Target, a bacterial DUF1016 N-terminal domain-containing protein: MNNLNEQNITYSKSDNLLKDARQIIERTRKYAYNAINIALVQRNWLLGKRIAEEELQGENRAKYGEEIIETLSKELTKIYGKGFDYSSLYKYSKFYKLFPEILDSLSPESYPILSWTHYRVLLQVENNDARNWYMKEAAQQT

Starting design, a 65-residue minibinder: ESALRKEVIRRLKERVPDFNKLSEASQQGIIDQAVKSVDGESPDEMSNALDLIGEVAKKILKKEQ

Backbone model:
Amino acid sequence: MNNLNEQNITYSKSDNLLKDARQIIERTRKYAYNAINIALVQRNWLLGKRIAEEELQGENRAKYGEEIIETLSKELTKIYGKGFDYSSLYKYSKFYKLFPEILDSLSPESYPILSWTHYRVLLQVENNDARNWYMKEAAQQT
Amino acid sequence: ESALRKEVIRRLKERVPDFNKLSEASQQGIIDQAVKSVDGESPDEMSNALDLIGEVAKKILKKEQ
């Protein structure tokens, strides 16, 4: 059963055929572009959230958190192959911890402010003021 | 057309045999985001991302039909 987030692409009809055709084409392109980004952001955020929740059950002890990520990495690699190494899973955990509210606004018609590529870069910035500056600059570029 | 973009298109078509049946607009949106998402990643990380991107592309194709 489909939910409301799987609605069809829409546009604002006018009396200009060319204008409407261009709008339909561009909305279709943007929908596909955003669907990819939403999938990447959503998967990585949810993995991060679930890891962080497991860490909380160990009372956020650093060694316990490292053991969770290491074990999970080994198991996911067995099932899905490369791309879920320790570094990647740690990155997803950090992603959730820095941006715990992202899924509050995700939908195909509500562009996330930033792409996964931008969030990946933001995770490398340790200074909060620099990260906020970069985030503001990336949002202006849409 | 960059070498990365050509490789991404090739790998997407491997994963989604009916990729050409997607609307042109959808193809461009998927390709543009895929290139952006894998730029600077290792080959293994690229493959992992493209696996997910291919699954999303298949869902979009199903909706268009």

The site followed a target helix from I25 to R43 and included a loop around K82 to D85, along with T117 and R120. The binder met it with helices 2 and 3 and the loop between them. All structures and effects described here were computed from models of the interface, not measured. Each mutant was built on, and compared with, the best design so far, called the reference.

## Mutant 1: L52T

Binder L52, on helix 3, rested against target A39, L40 and R43. Threonine left the ranking about the same, and the substitution was not kept. It retained those neighbors and hydrogen-bonded to R43, perhaps offsetting its smaller hydrophobic surface.

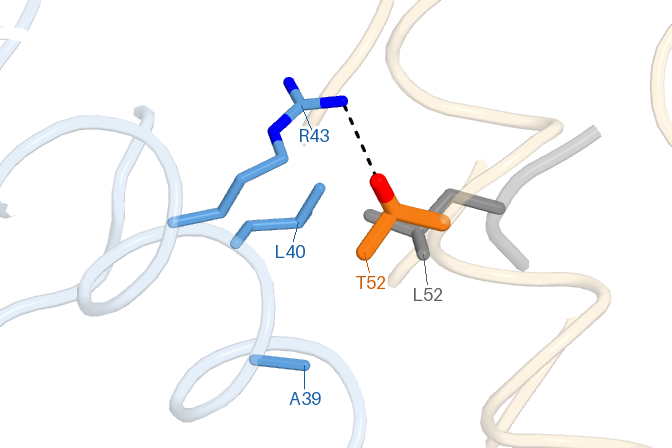
L52T beside target A39, L40 and R43, with the old side chain gray, the new one orange and target residues blue. Throughout, dashed lines are the polar contacts of just the one model drawn; the discussion ignores those that don't recur across predictions.

## Mutant 2: D32V+D44T

On helix 2, binder D32 formed a salt bridge with target R29 and touched Y33, while D44 on helix 3 lay against target K82. The pair ranked far lower, with no reliable binding pose. Neither substitution could be blamed individually.

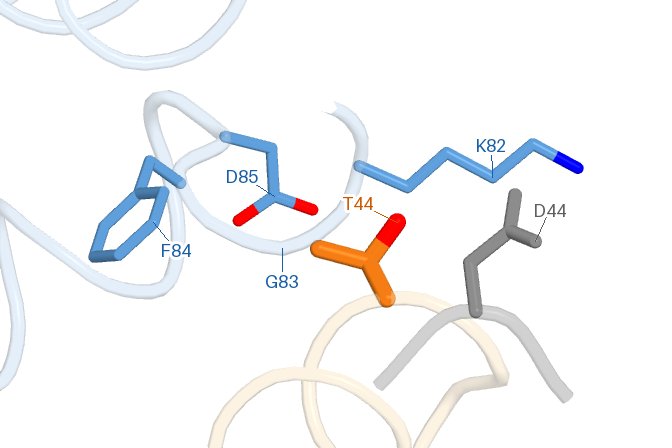
D44T with target K82, G83, F84 and D85.

## Mutant 3: N48M

Binder N48, on helix 3, hydrogen-bonded to target R43 and contacted G83 and F84. Predicted binding was far weaker with methionine, and the placement became uncertain. Asparagine's short, polar amide probably fitted where a longer, nonpolar chain could not.

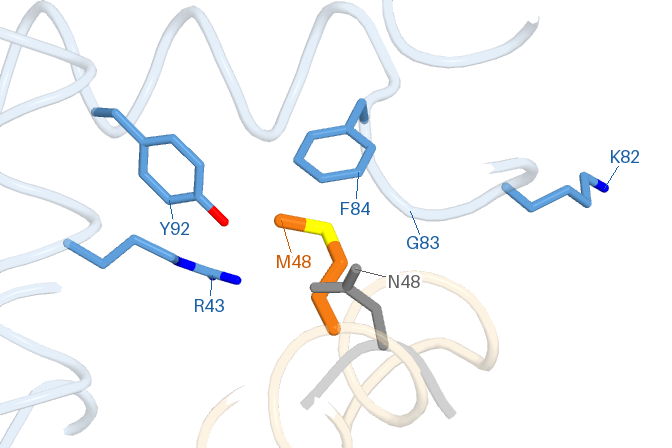
N48M with target R43, G83, F84 and Y92.

## Mutant 4: Q33F

From helix 2, binder Q33 hydrogen-bonded to the backbone of target Y33 and nestled against Y33, I36 and N37. The calculation strongly disfavored phenylalanine and found no convincing pose. The ring could not make that hydrogen bond and may have been too bulky.

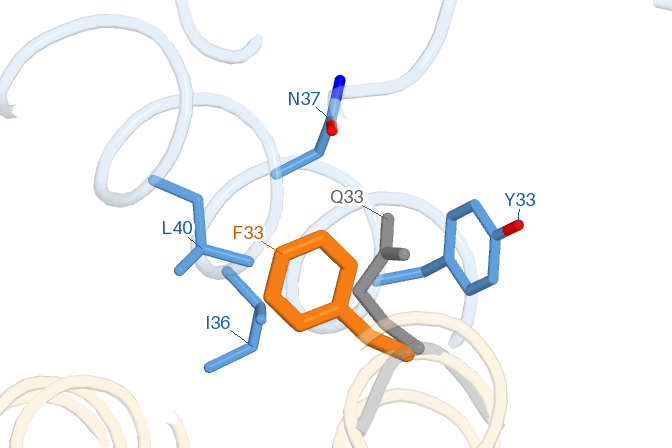
Q33F laid onto the earlier pose, with target Y33, I36, N37 and L40.

## Mutant 5: K36E

Binder K36, also on helix 2, hydrogen-bonded to target Y33 and leaned on T117, which its backbone also bonded. This mutant ranked far higher and became the reference. E36 kept both hydrogen bonds but made no salt bridge, so the contacts did not explain the gain. Negative charge may simply have suited a site bearing arginines such as R29 and R120.

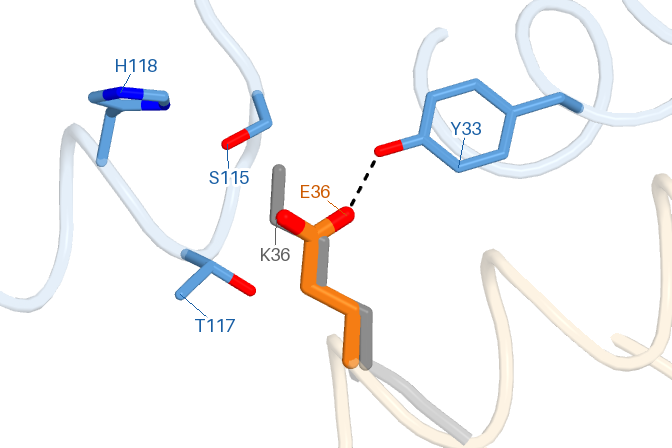
K36E with target Y33, S115, T117 and H118.

## Mutant 6: Q33W+L52Y

Binder Q33 bonded to the backbone of target Y33, and binder L52 touched target A39, L40 and R43. Together the substitutions were predicted to bind far worse. The binder shifted to another pose, with W33 against target V121, V125 and Y134, and Y52 against H118, V121, L122 and A138. One or both rings may have disrupted the original fit.

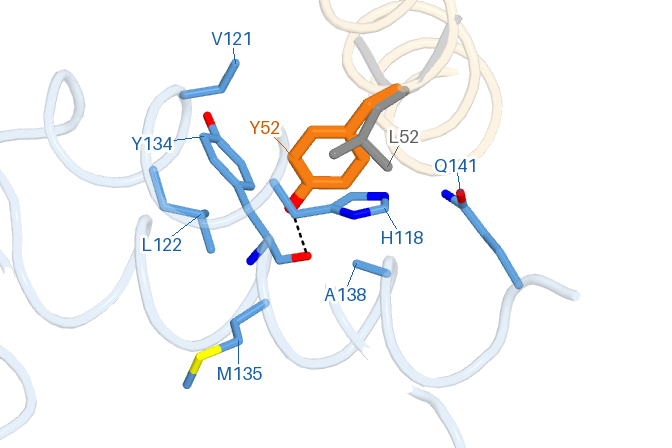
L52Y with the old binder laid onto the new pose, near target H118, V121, L122, Y134 and A138.

## Mutant 7: G29Y+K63H

Binder G29, on helix 2, grazed target R29, A32 and Y33, while K63, near the end of helix 3, hydrogen-bonded to target Y31. The combination ranked much lower and could not be placed reliably. Tyrosine may have crowded the target helix, though the two effects were inseparable.

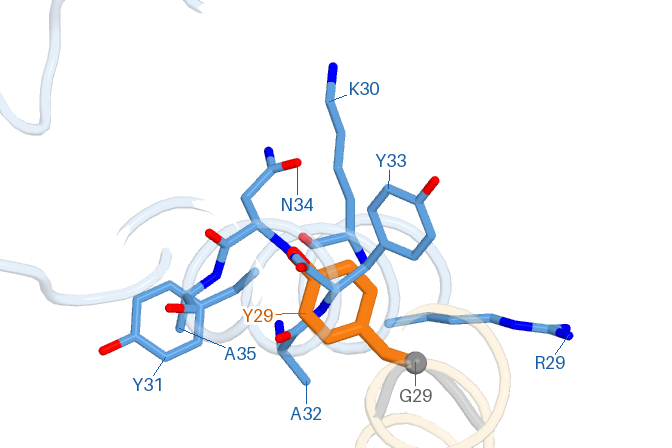
G29Y laid onto the earlier pose, with target R29 through A35.

## Mutant 8: N20D

Binder N20 sat in a loop without any lasting target contact. Aspartate made little predicted difference and was not retained. It made no lasting contact either, so its charge was probably too remote to matter.

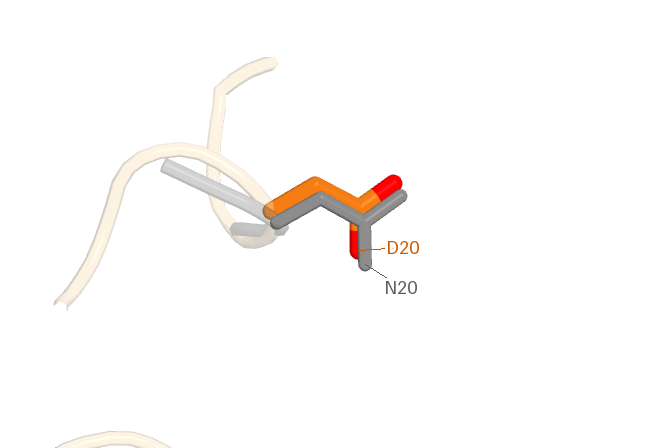
N20D, with no target residue close enough to be drawn.

## Mutant 9: G29N

This time binder G29, lightly touching target R29, A32 and Y33, changed alone. Asparagine was expected to hurt binding greatly, and no dependable pose emerged. Glycine's lack of a side chain likely let the two helices approach closely.

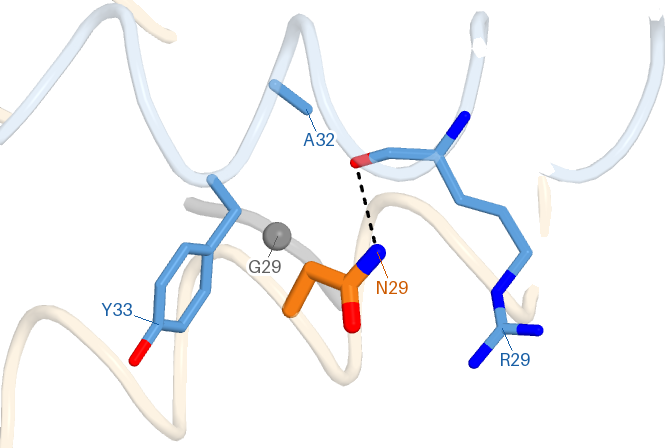
G29N with target R29, A32 and Y33.

## Mutant 10: N48K

In the reference, binder N48 hydrogen-bonded to target R43 and the backbone of G83. Lysine ranked far lower, leaving the pose unresolved. Like methionine, it was probably too long to replace the amide, and its charge may also have repelled R43.

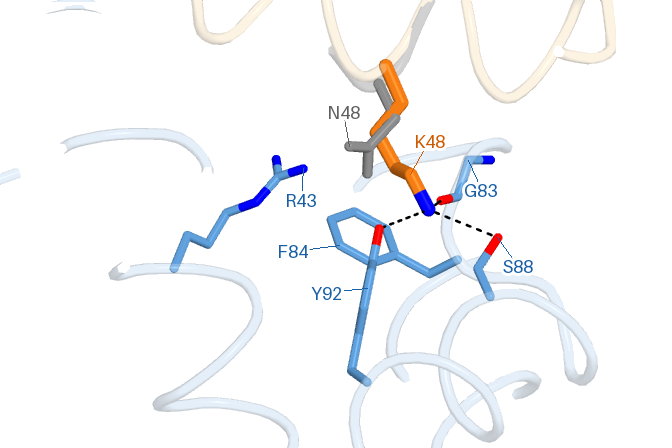
N48K with target R43, G83, F84, S88 and Y92.

## Mutant 11: A25F

Binder A25, on helix 2, fitted against target I25, T28 and R29. With phenylalanine, predicted binding weakened sharply and the model settled on no clear pose. A space suited to a methyl group probably could not hold a ring.

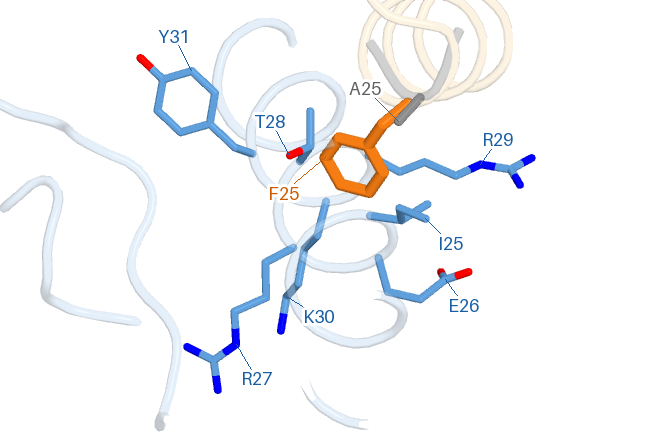
A25F laid onto the earlier pose, with target I25 through Y31.

## Mutant 12: D32I

In this reference, binder D32 touched only target Y33. Isoleucine ranked about level and was not adopted. It too rested on Y33, as did binder E36 now, suggesting that an acid at 32 was dispensable in this background.

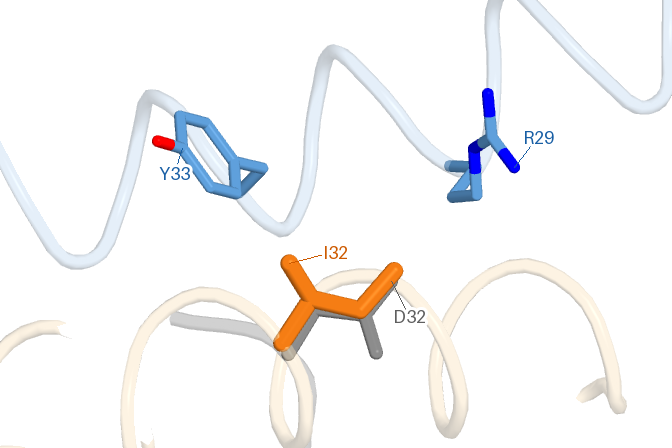
D32I with target R29 and Y33.

## Mutant 13: E41V+A49N

Binder E41, in the connecting loop, formed salt bridges with target K91 and R120, and A49 on helix 3 brushed target L40. Predicted binding hardly changed, so the reference stood. V41 still touched R120, but the bridges disappeared, as did the backbone bond from binder S37 to R120. N49 contacted L40 and hydrogen-bonded to R43, so gains and losses may have canceled.

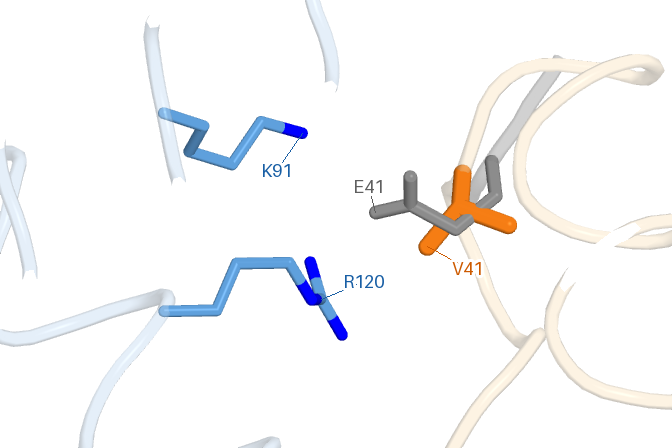
E41V with target K91 and R120.

## Mutant 14: G29E

Binder G29 lay just against target R29, A32 and Y33. Glutamate was heavily disfavored, yielding no trustworthy pose. Even a charge complementary to R29 did not help, which pointed again to a lack of room.

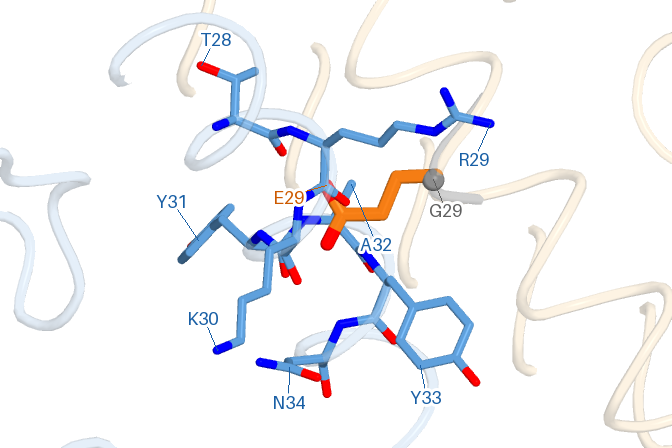
G29E laid onto the earlier pose, with target T28 through N34.

## Mutant 15: D44P

Binder D44 touched target K82 and sat near the like-charged D85. The calculation was indifferent to proline, which was not carried forward. P44 only skimmed K82 and G83, so relief from repulsion may have balanced the reduced contact.

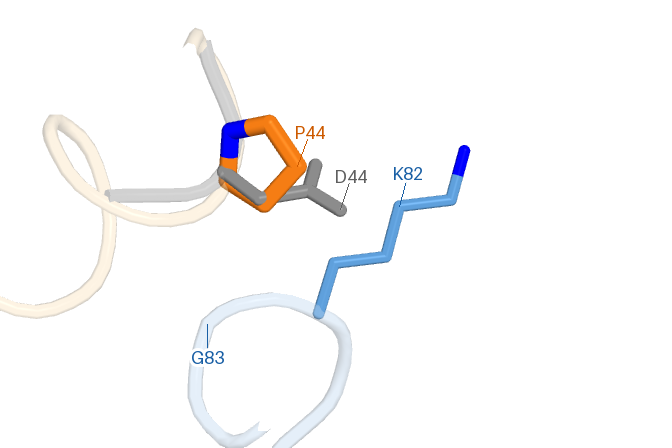
D44P with target K82 and G83.

## Mutant 16: E45Q

Binder E45, on helix 3, hydrogen-bonded to target S88 but lay close to the negative D85. Glutamine was predicted to bind better, and this mutant became the reference. Q45 kept the S88 bond, and its neutral amide likely removed repulsion while preserving the shape.

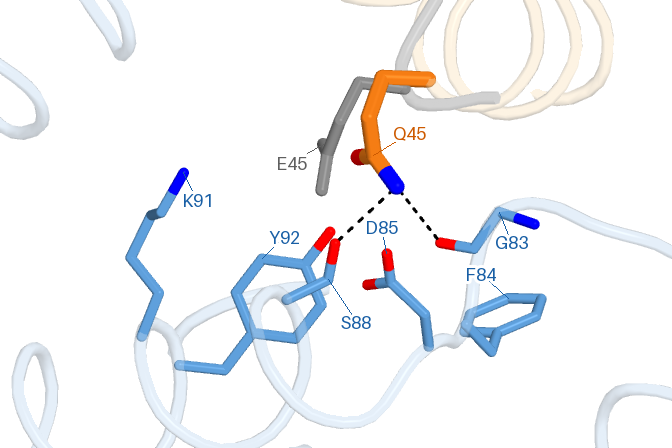
E45Q with target G83, F84, D85, S88 and K91.

## Mutant 17: S26T+L52W

Binder S26, on helix 2, made glancing contact with target T28 and A32, and binder L52 lay on target A39, L40 and R43. The pair ranked higher and was carried forward. T26 settled against A32, while W52 kept leucine's neighbors and hydrogen-bonded to the backbone of A39.

Helix 3 also changed its contacts. Binder N48, I53 and V56 gained the target's K82 backbone, L40 and A39, respectively, while V56, I60 and K63 lost A35, A32 and Y31. Closer packing may have helped, but neither substitution was tested alone.

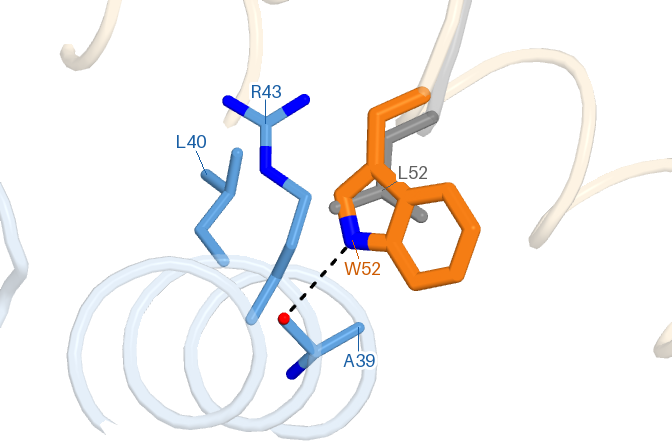
L52W with target A39, L40 and R43.

## Mutant 18: Q45E

Binder Q45 now hydrogen-bonded to target S88 and the backbone of G83. Restoring glutamate weakened predicted binding. Binder E45 and E41 gained salt bridges to target K91, but both Q45 bonds were lost and binder D44 ended up near target D85. The new bridges apparently could not make up for losing the amide and adding charge beside an acidic loop residue.

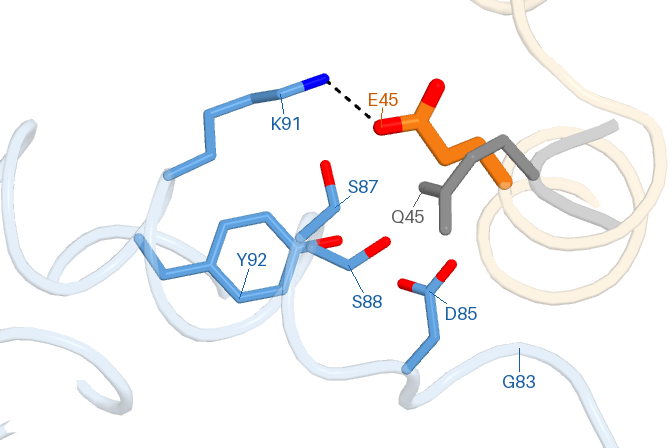
Q45E with target G83, D85, S88 and K91.

## Mutant 19: Q45E+K63L

Binder Q45 bonded to target G83 and S88, whereas binder K63 no longer had a stable partner. This mutant ranked far lower and lacked a credible pose. The drop exceeded that of Q45E alone, suggesting that K63L added harm, though its contacts did not explain why.

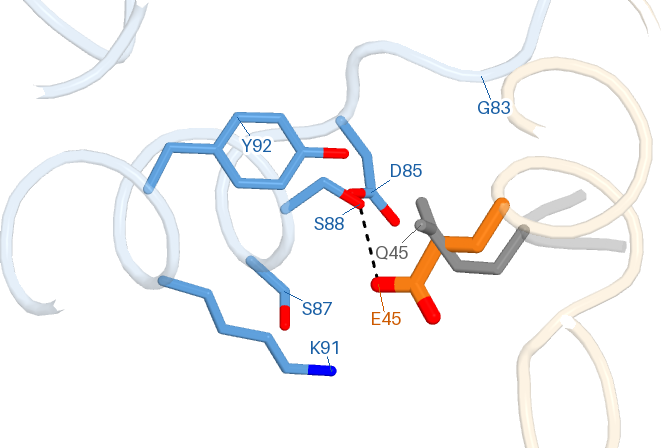
Q45E with target G83, D85, S87, S88, K91 and Y92.

## The design and its target

The best design overall was mutant 17, carrying S26T+K36E+E45Q+L52W: ESALRKEVIRRLKERVPDFNKLSEATQQGIIDQAVESVDGESPDQMSNALDWIGEVAKKILKKEQ

It ranked far higher than the start, with a confidently predicted interface.

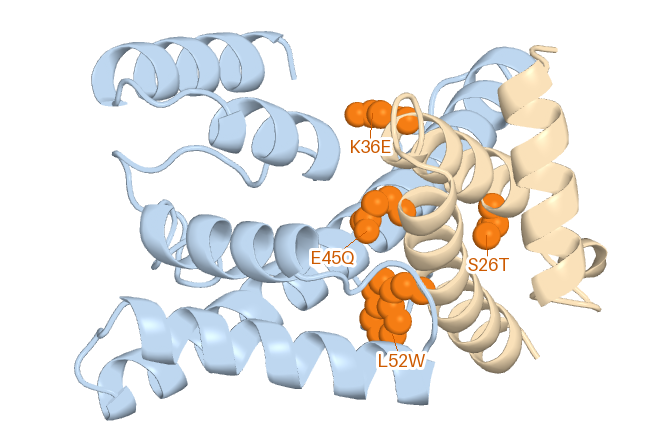
The final complex, with the target pale blue, the binder pale orange and side chains differing from the start as orange spheres.

On binder helix 2, the predictions favored alanine at 25 and glycine at 29, close against the target helix, and glutamine at 33 to bond the target's Y33 backbone. They strongly preferred glutamate to lysine at 36, which in the final model bonded to target Y33, S115 and T117.

On helix 3, they favored neutral amides: glutamine at 45 for target G83 and S88, and asparagine at 48 for target R43 and the K82 backbone. Binder I30, I53 and V56 covered the hydrophobic patch of target I36, A39 and L40, although they were never varied. Tryptophan at 52 was favored together with threonine at 26, while positions 20, 32 and 44 tolerated some single substitutions.

The predictions argued against bulk at 25, any of the side chains tried at 29, aromatic rings at 33, long chains at 48, and an acid at 45 beside target D85.